# Minibinder design against a YHS domain protein

The target is a YHS domain protein from Pseudomonadota.

Target sequence: MKFKQFLVRITAALVLFSGAASASDYSTIALAVGGYDLVSYHKGSGPTSGNGHNLANHKGNIYAFSNAKNKSAFESNPEKYLPAYGGFCAYGASLGKKFYGDPTVYKVVDGTLYLNLDKKVQSIWNKDISGNISEANNLWSSIKYVPAAEL

Starting binder: MSAKERRRREVKQYIMELYLLMQDQSPNVTEEEFQELFDYLVERADELTDEQIFQIVKAFLSQ

Co-folded model of the target and the binder:
């Protein structure tokens, strides 16, 4: 092996190692509900993305809002704007299961935000919204603190 | 809850778990087609074994 080739291999390894050793605090920051403004879901125009200037911490989760008015509305009454079933799929909750809730697949029913896994699952949920909500409400207290993998 | 109601709920749960595992293999299945499959299997929950449900779901989602 020529000496120049040896130096290139060592330099490349050092660069990859240095990059791998770098840690970023940004990797630990996650916005609840995909960073969508929870107050904005209740507006006729649909949800808007929040921004980094209007953040609220609620029970260890970080929520983003489009403006200070929406942030204040949420902070005054978080339970009014929080999605049902911890933001898990509302159809899954009606089955006693915790499936992902897509922030873009939603419906507001009687002032409450519901999410679904995807549009296919939402189409099933839509066939009996009131029955699915009733069943999920009956089950939620028993599964709320149970990890999804154990359901 | 009756045994009949319990079986229907179990079949719904099983279809959803299978869907979650296989959905990447069925990008062309429509909302309507999935709803039809779902309704078909649930209506026959007392007539189908879990193995039969698995084979039907697998065949459908692998199209």
């Amino acid at each position: 092996m020529k000496f120049k080739q040896f130096l290139v291999r060592i330099t490349a390894a050092l660069v990859l190692f240095s990059g791998a050793a770098s840690a970023s605090d940004y990797s630990t920051i996650a916005l609840a509900v995909g960073g969508y403004d929870l107050v904005s879901y209740h507006k006729g125009s649909g949800p808007t993305s929040g921004n980094g200037h209007n953040l609220a911490n609620h029970k260890g989760n970080i929520y983003a809002f489009s403006n200070a008015k929406n942030k204040s509305a949420f902070e005054s009454n978080p339970e009014k704007y929080l999605p049902a079933y911890g933001g898990f799929c509302a159809y899954g909750a009606s089955l006693g299961k915790k499936f992902y809730g897509d922030p873009t697949v939603y419906k507001v029913v009687d002032g409450t935000l519901y999410l679904n896994l995807d549009k296919k699952v939402q189409s099933i949920w839509n066939k009996d919204i009131s029955g699915n909500i009733s069943e999920a409400n009956n089950l939620w207290s028993s599964i709320k603190y149970v990890p999804a993998a154990e359901l | 809850m009756s045994a009949k109601e319990r079986r229907r709920r179990e079949v719904k749960q099983y279809i959803m778990e299978l869907y979650l595992l296989m959905q990447d293999q069925s990008p062309n299945v429509t909302e309507e087609e999935f709803q039809e499959l779902f309704d078909y299997l649930v209506e026959r929950a007392d007539e189908l074994t879990d193995e039969q449900i698995f084979q039907i779901v697998k065949a459908f989602l692998s199209q």

Every structure and binding outcome here is a computer prediction, and none has been measured.

## The first two binder helices

Round 1 tries p.Leu20Met/p.Glu31Tyr, which, as a variant of the starting design, is predicted to be a much weaker binder. Originally, Leu20 on binder helix 1 rests against target Phe99 and Leu117, and Glu31 on helix 2 lies along target Lys119 and Lys120. The variant cannot be placed reliably. Losing an acid beside those lysines may hurt, but either mutation could be responsible.

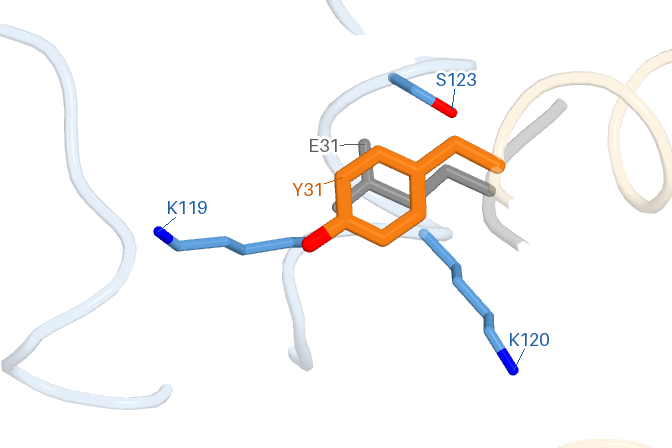
Position 31 in p.Glu31Tyr near target Lys119, Lys120 and Ser123, with the old side chain gray, the new one orange and target residues blue. The close-ups each come from a single predicted structure, whose polar contacts are dashed; some don't hold up in repeat predictions, and the text doesn't count them.

In round 2, p.Tyr19His is expected to bind far more loosely than the incumbent, the best design so far. Binder Tyr19, on helix 1, hydrogen-bonds to target Asp118 and also touches Leu117, Lys120 and Val121. Histidine may cover too little of that surface in this background, though no dependable complex emerges to show it.

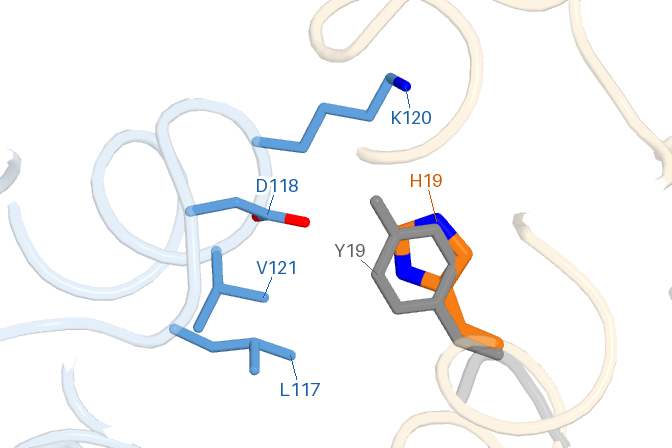
The p.Tyr19His variant laid onto the earlier pose, beside target Leu117, Asp118, Lys120 and Val121.

For round 3, modeling suggests that p.Glu17Asp/p.Leu20Trp/p.Gln35Ser greatly loosens binding. In the incumbent, Glu17 forms a salt bridge with target Lys97, while Gln35 on helix 2 reaches the backbone of target Ser123 and leans on Lys127. Shorter side chains might miss these partners, and tryptophan might crowd target Phe99, but the variant's placement is too uncertain to tell.

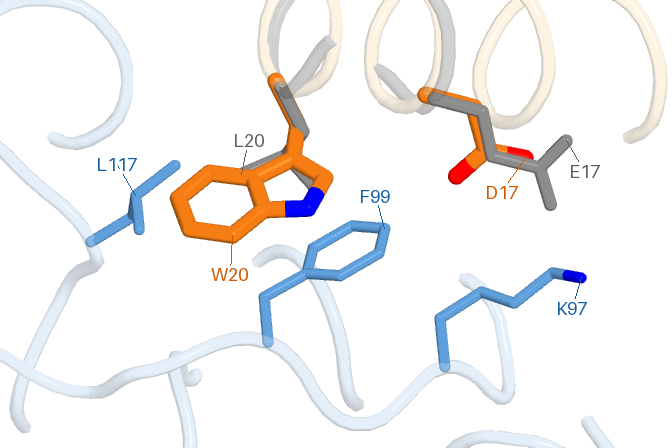
Mutations p.Leu20Trp and p.Glu17Asp overlaid on the earlier pose, with target Lys97, Phe99 and Leu117.

## The third helix

Round 4 introduces p.Phe54Glu, predicted to be a much stronger binder, and it becomes the incumbent. Neither side chain at this helix 3 position keeps any contact with the target, so contacts do not explain the gain. An indirect effect on the binder's fold or charge is possible.

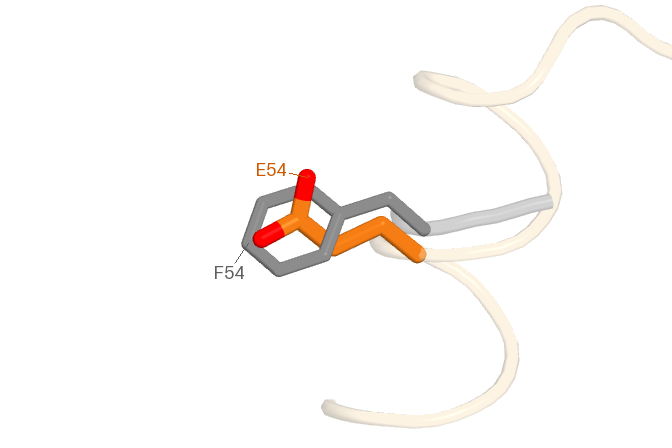
A close-up of p.Phe54Glu, with no target residue near enough to draw.

## Around target Lys120 and Tyr91

Round 5, p.Arg9Leu/p.Val29Ser/p.Phe34Tyr, is computed to bind far more loosely. On binder helix 1, Leu9 touches target Leu95 but gives up the salt bridge that arginine makes with target Glu135. Ser29, in the loop, keeps a backbone hydrogen bond to target Lys120 and trades packing for a further hydrogen bond. Tyr34 on helix 2 meets target Lys120 and Ile124, as phenylalanine does. The binder shifts, and the lost charge pair is only one candidate cause.

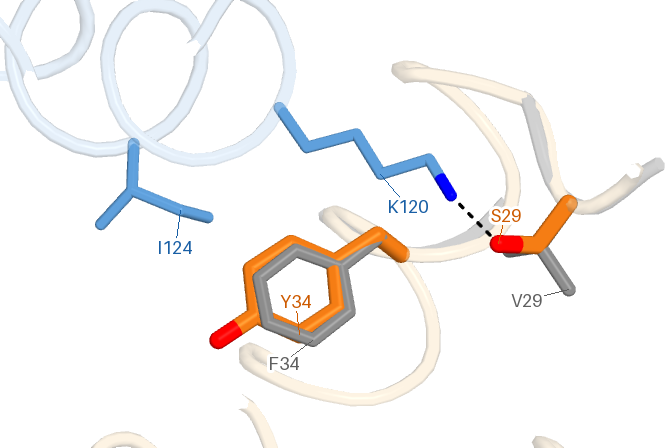
Mutations p.Phe34Tyr and p.Val29Ser near target Lys120 and Ile124, with the old binder laid onto the new pose.

In round 6, the prediction is that p.Phe34Arg sharply weakens binding. The variant finds no trustworthy position on the target. The binder's ring normally lies against target Ile124 and Lys120, so arginine probably sacrifices nonpolar packing while bringing positive charge close to a lysine.

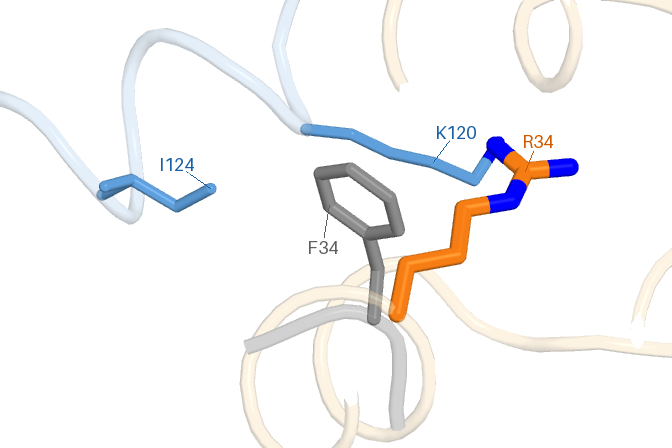
The p.Phe34Arg variant superposed on the earlier pose, with target Lys120 and Ile124.

Round 7 gives p.Tyr19Lys/p.Pro27Asp/p.Thr30Ser, expected to be a much weaker binder, again without a credible complex. In the binder's loop, Pro27 has no lasting target contact and Thr30 only grazes target Lys120. That makes position 19 the main suspect: lysine could pair with target Asp118, but lacks a ring and would sit near target Lys120. The loop mutations could also matter.

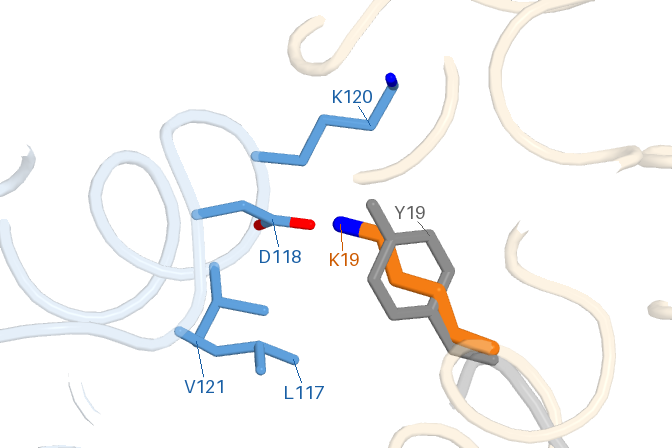
The p.Tyr19Lys side chain on the earlier pose, beside target Leu117, Asp118, Lys120 and Val121.

With p.Met16Phe in round 8, the binder is predicted to hold far more loosely. Met16 on helix 1 nestles against target Tyr91, Phe99 and Val121. Phenylalanine keeps these and adds Gly92 and Leu95, but the binder moves, parting its Lys12 from target Leu95 and ending the packing of its Gln13 on target Lys97. The rigid ring seems too bulky to fit without disturbing its neighbors.

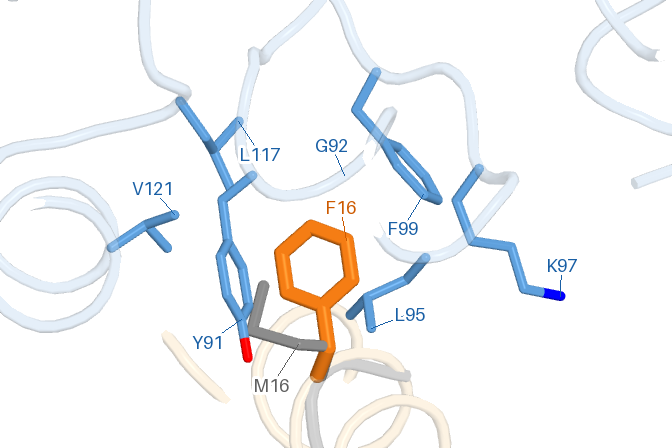
Mutation p.Met16Phe among target Tyr91, Gly92, Leu95, Phe99 and Val121, with the old binder laid onto the new pose.

The modeled complex in round 9 suggests that p.Val29Asp/p.Phe38Trp loosens binding considerably. Binder Asp29 retains the backbone bond to target Lys120 but loses valine's packing. Trp38 on helix 2 meets the same target residues as phenylalanine, Tyr91 and Ile124, while the binder changes position. Either lost packing or extra bulk could account for the result.

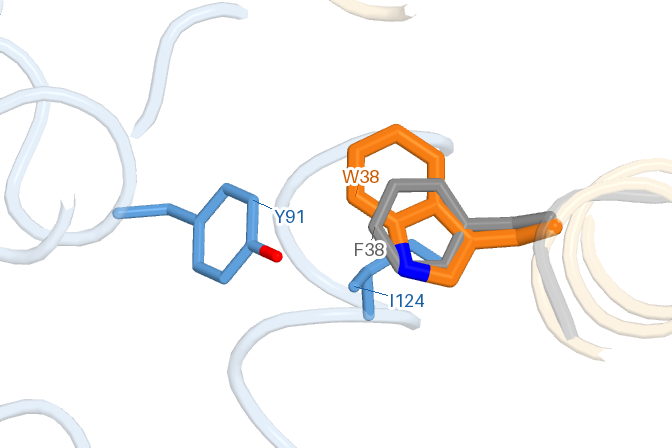
Mutation p.Phe38Trp against target Tyr91 and Ile124, with the old binder fitted to the new pose.

## Target Asp118 and its neighbors

Round 10 combines p.Tyr19His/p.Leu20Ile, predicted to be a stronger binder, and both mutations are carried forward. Binder His19 keeps the hydrogen bond to target Asp118 and the contact with Lys120, while letting go of Leu117 and Val121. Ile20 covers target Phe99 and Leu117, as leucine does. The contacts offer no clear reason for the gain. The histidine of round 2 now has both Ile20 and Glu54 alongside it, so its effect appears to depend on context.

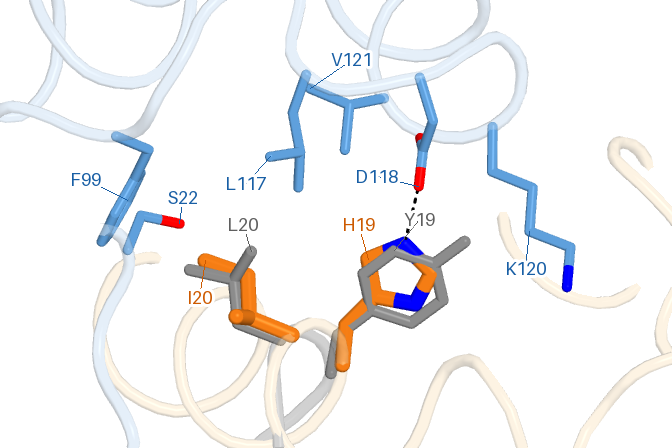
Mutations p.Tyr19His and p.Leu20Ile near target Phe99, Leu117, Asp118 and Lys120, with the old binder laid onto the new pose.

In round 11, p.Glu31Leu/p.Phe34Gln/p.Glu36Lys/p.Asp39Asn is expected to bind much more loosely, and its placement is unresolved. These helix 2 mutations remove the acid beside target Lys119 and Lys120, the ring on target Ile124, and the salt bridge from binder Asp39 to target Lys127. Binder Glu36 has no stable partner. Together they make the helix more positive, which plausibly suits this lysine-rich surface poorly.

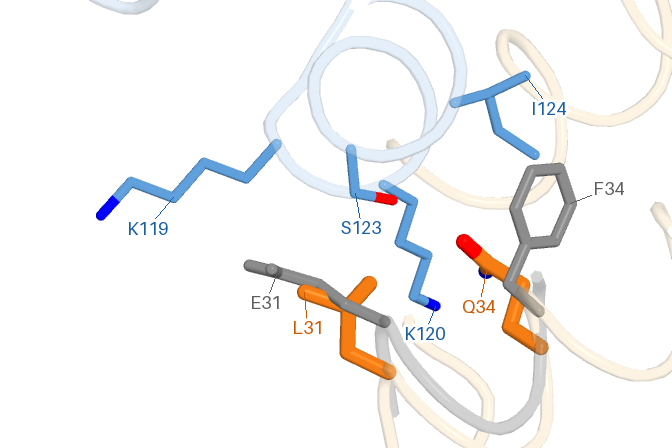
Mutations p.Glu31Leu and p.Phe34Gln overlaid on the earlier pose, with target Lys119, Lys120, Ser123 and Ile124.

Modeling in round 12 suggests that p.Ser26Tyr/p.Gln63Val loosens binding. The backbone of Ser26, in the binder's loop, hydrogen-bonds to target Lys120, whereas tyrosine only brushes that residue. Position 63, at the binder's end, makes no persistent contact either way, so the lost bond is the likelier explanation.

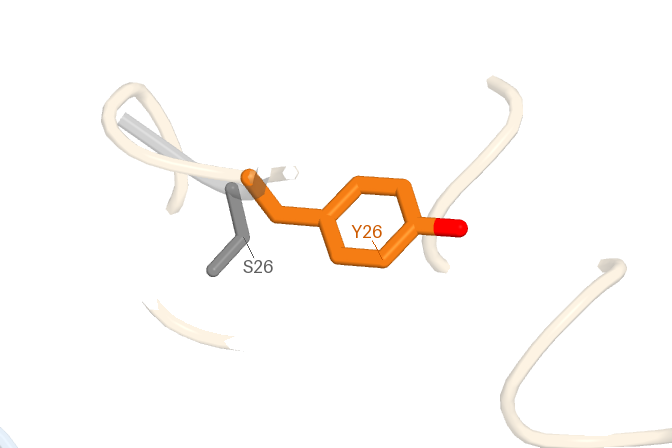
Mutation p.Ser26Tyr with the old binder laid onto the new pose and no target residue near enough to draw.

Round 13, p.Met16Ile/p.Gln23Glu/p.Asn28Asp, is a stronger binder by prediction and takes over as incumbent. Binder Ile16 stays on target Phe99 and Val121 but leaves Tyr91. Glu23 on helix 1 replaces a hydrogen bond to target Asp118 with a nearby like charge, and loop position 28 stays out of contact. These contacts do not explain the improvement; compact isoleucine or added negative charge might help, but neither is tested alone.

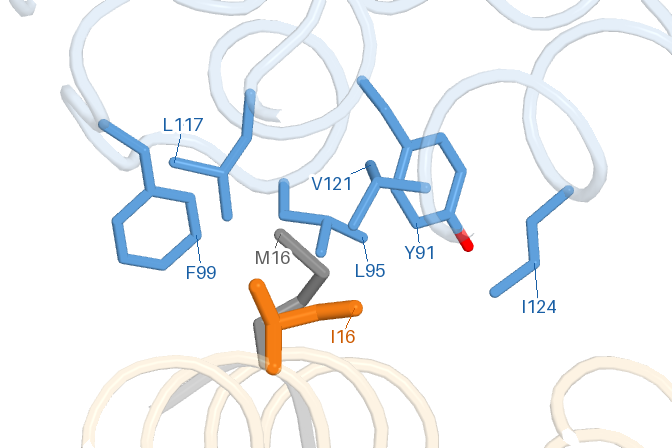
Mutation p.Met16Ile surrounded by target Tyr91, Leu95, Phe99, Leu117, Val121 and Ile124.

In round 14, p.Lys12Leu/p.His19Gln is predicted to bind far more loosely. The incumbent's Lys12, on helix 1, lies against target Leu95, and its His19 bonds to target Asp118 while packing there and on Lys120. Flexible glutamine may be a poor stand-in for the ring, but with two mutations and no reliable complex, that remains a guess.

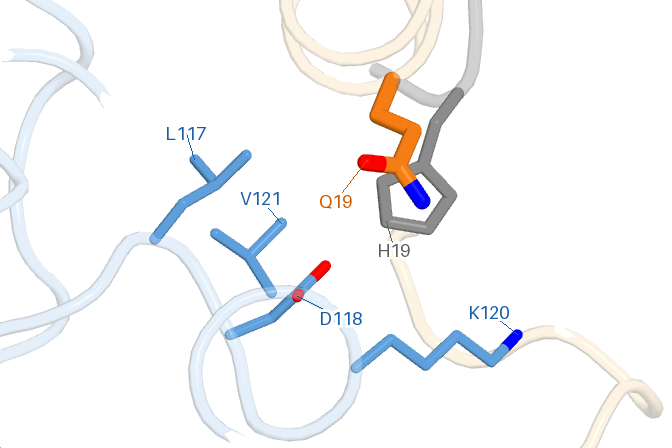
The p.His19Gln side chain on the earlier pose, near target Leu117, Asp118, Lys120 and Val121.

## The target helix from Lys119 to Lys127

The modeled complex for round 15 suggests that p.Asp39Glu leaves binding about the same, and the incumbent stays. The longer acid makes only glancing contact with target Lys127 in place of a salt bridge, and binder Gln35 loses its hydrogen bonds and packing with target Ser123. These peripheral contacts therefore seem dispensable.

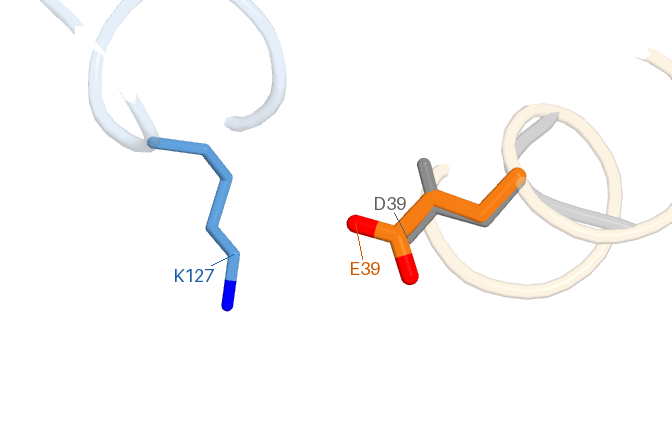
Mutation p.Asp39Glu beside target Lys127, with the old binder laid onto the new pose.

Round 16 tests p.Glu31Asn, expected to be a much weaker binder. Asparagine still touches target Lys119 and Lys120 and gains a hydrogen bond to the latter's backbone. However, it no longer reaches target Ser123, and binder Ser26 loses its bond to Lys120. Glutamate's length and charge probably both matter here, consistent with rounds 1 and 11.

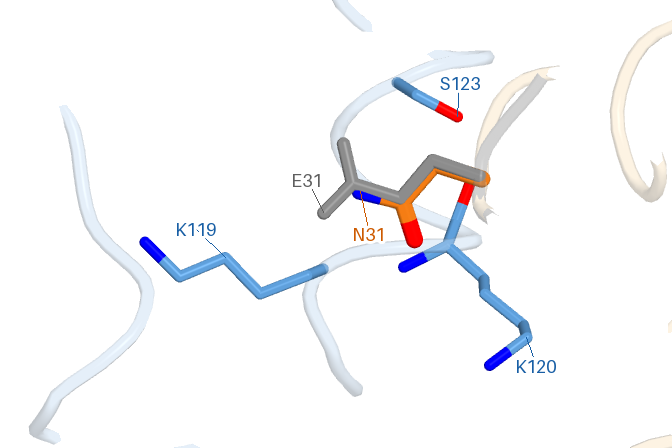
Mutation p.Glu31Asn near target Lys119, Lys120 and Ser123, with the old binder fitted to the new pose.

In round 17, p.Val29Ile/p.Gln35Val/p.Asp39Glu/p.Phe60Val is computed to bind more tightly and becomes the incumbent. Binder Ile29 packs against target Lys120 without the earlier backbone bond. Val35 gives up hydrogen bonds to target Ser123 and contact with Lys127, settling against Ser123 and Ile124. Glu39 again skims target Lys127, and position 60 on helix 3 remains uninvolved. Binder Glu31 gains a hydrogen bond to target Ser123, while His19 stops packing on target Asp118. Better nonpolar contact may help, but no single mutation can take the credit.

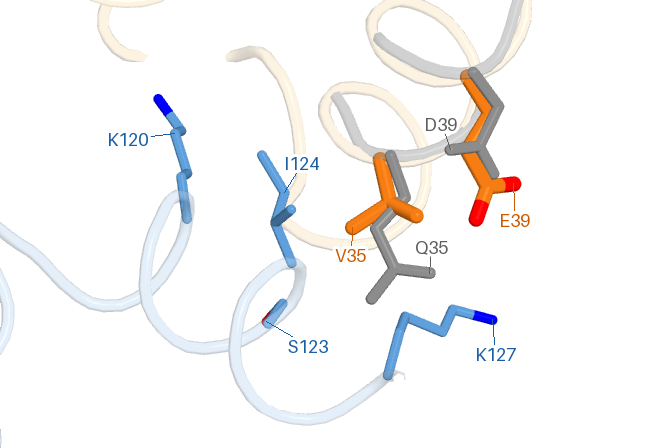
Mutations p.Gln35Val and p.Asp39Glu alongside target Lys120, Ser123, Ile124 and Lys127.

## The patch at target Tyr91 and Phe99

For round 18, the model suggests that p.Ile16Phe loosens binding. In this incumbent, Ile16 rests on target Tyr91 and Phe99. The ring additionally reaches Cys89, Gly92, Leu95 and Val121, but binder Arg9 loses its packing on target Leu95 and binder Glu31 its bond to target Ser123. As in round 8, extra bulk appears to cost contacts elsewhere.

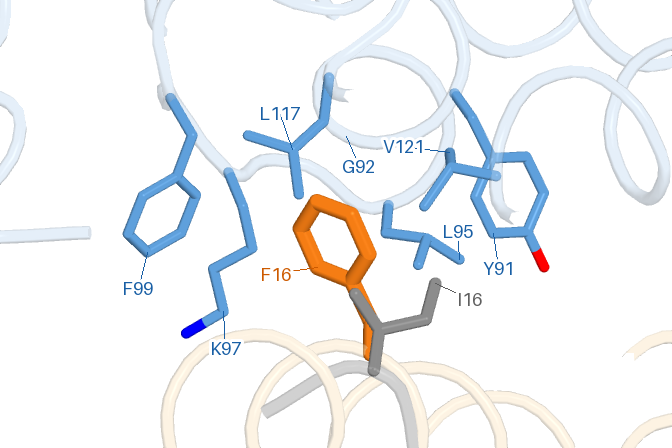
Mutation p.Ile16Phe among target Tyr91, Gly92, Leu95, Phe99 and Val121, with the old binder laid onto the new pose.

## What the target wants

The best design is the round 17 incumbent, which accumulates the mutations of rounds 4, 10, 13 and 17. Its interface is modeled with confidence, and it is predicted to bind far better than the start.

Final binder: MSAKERRRREVKQYIIELHILMEDQSPDITEEEFVELFEYLVERADELTDEQIEQIVKAVLSQ

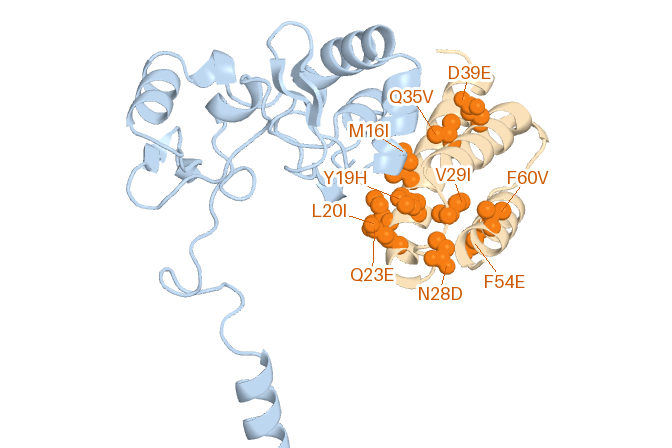
The final complex, with the target pale blue, the binder pale orange and side chains that differ from the start as orange spheres.

The predictions favor medium-sized aliphatic side chains at binder positions 16 and 20, over target Tyr91, Phe99 and Leu117. They favor keeping phenylalanine at 34 and 38, around target Ile124, with Ile29 on target Lys120 and Val35 beside target Ser123. Position 19 suits a ring that can hydrogen-bond to target Asp118, with histidine acceptable in the later background.

Around this core, the best design keeps Glu31 by target Lys119 and Lys120, Arg9 paired with target Glu135, Glu17 paired with target Lys97, and Lys12 and Gln13 on target Leu95. Of these, only Glu31 is tested alone. Glu54 is also worth retaining, although its predicted benefit is unexplained.

The predictions argue against phenylalanine at 16, arginine at 34 and removing the acid at 31, and less directly against tryptophan at 20 or 38. A side chain that touches more of this target does not necessarily improve the design, especially when it displaces contacts elsewhere.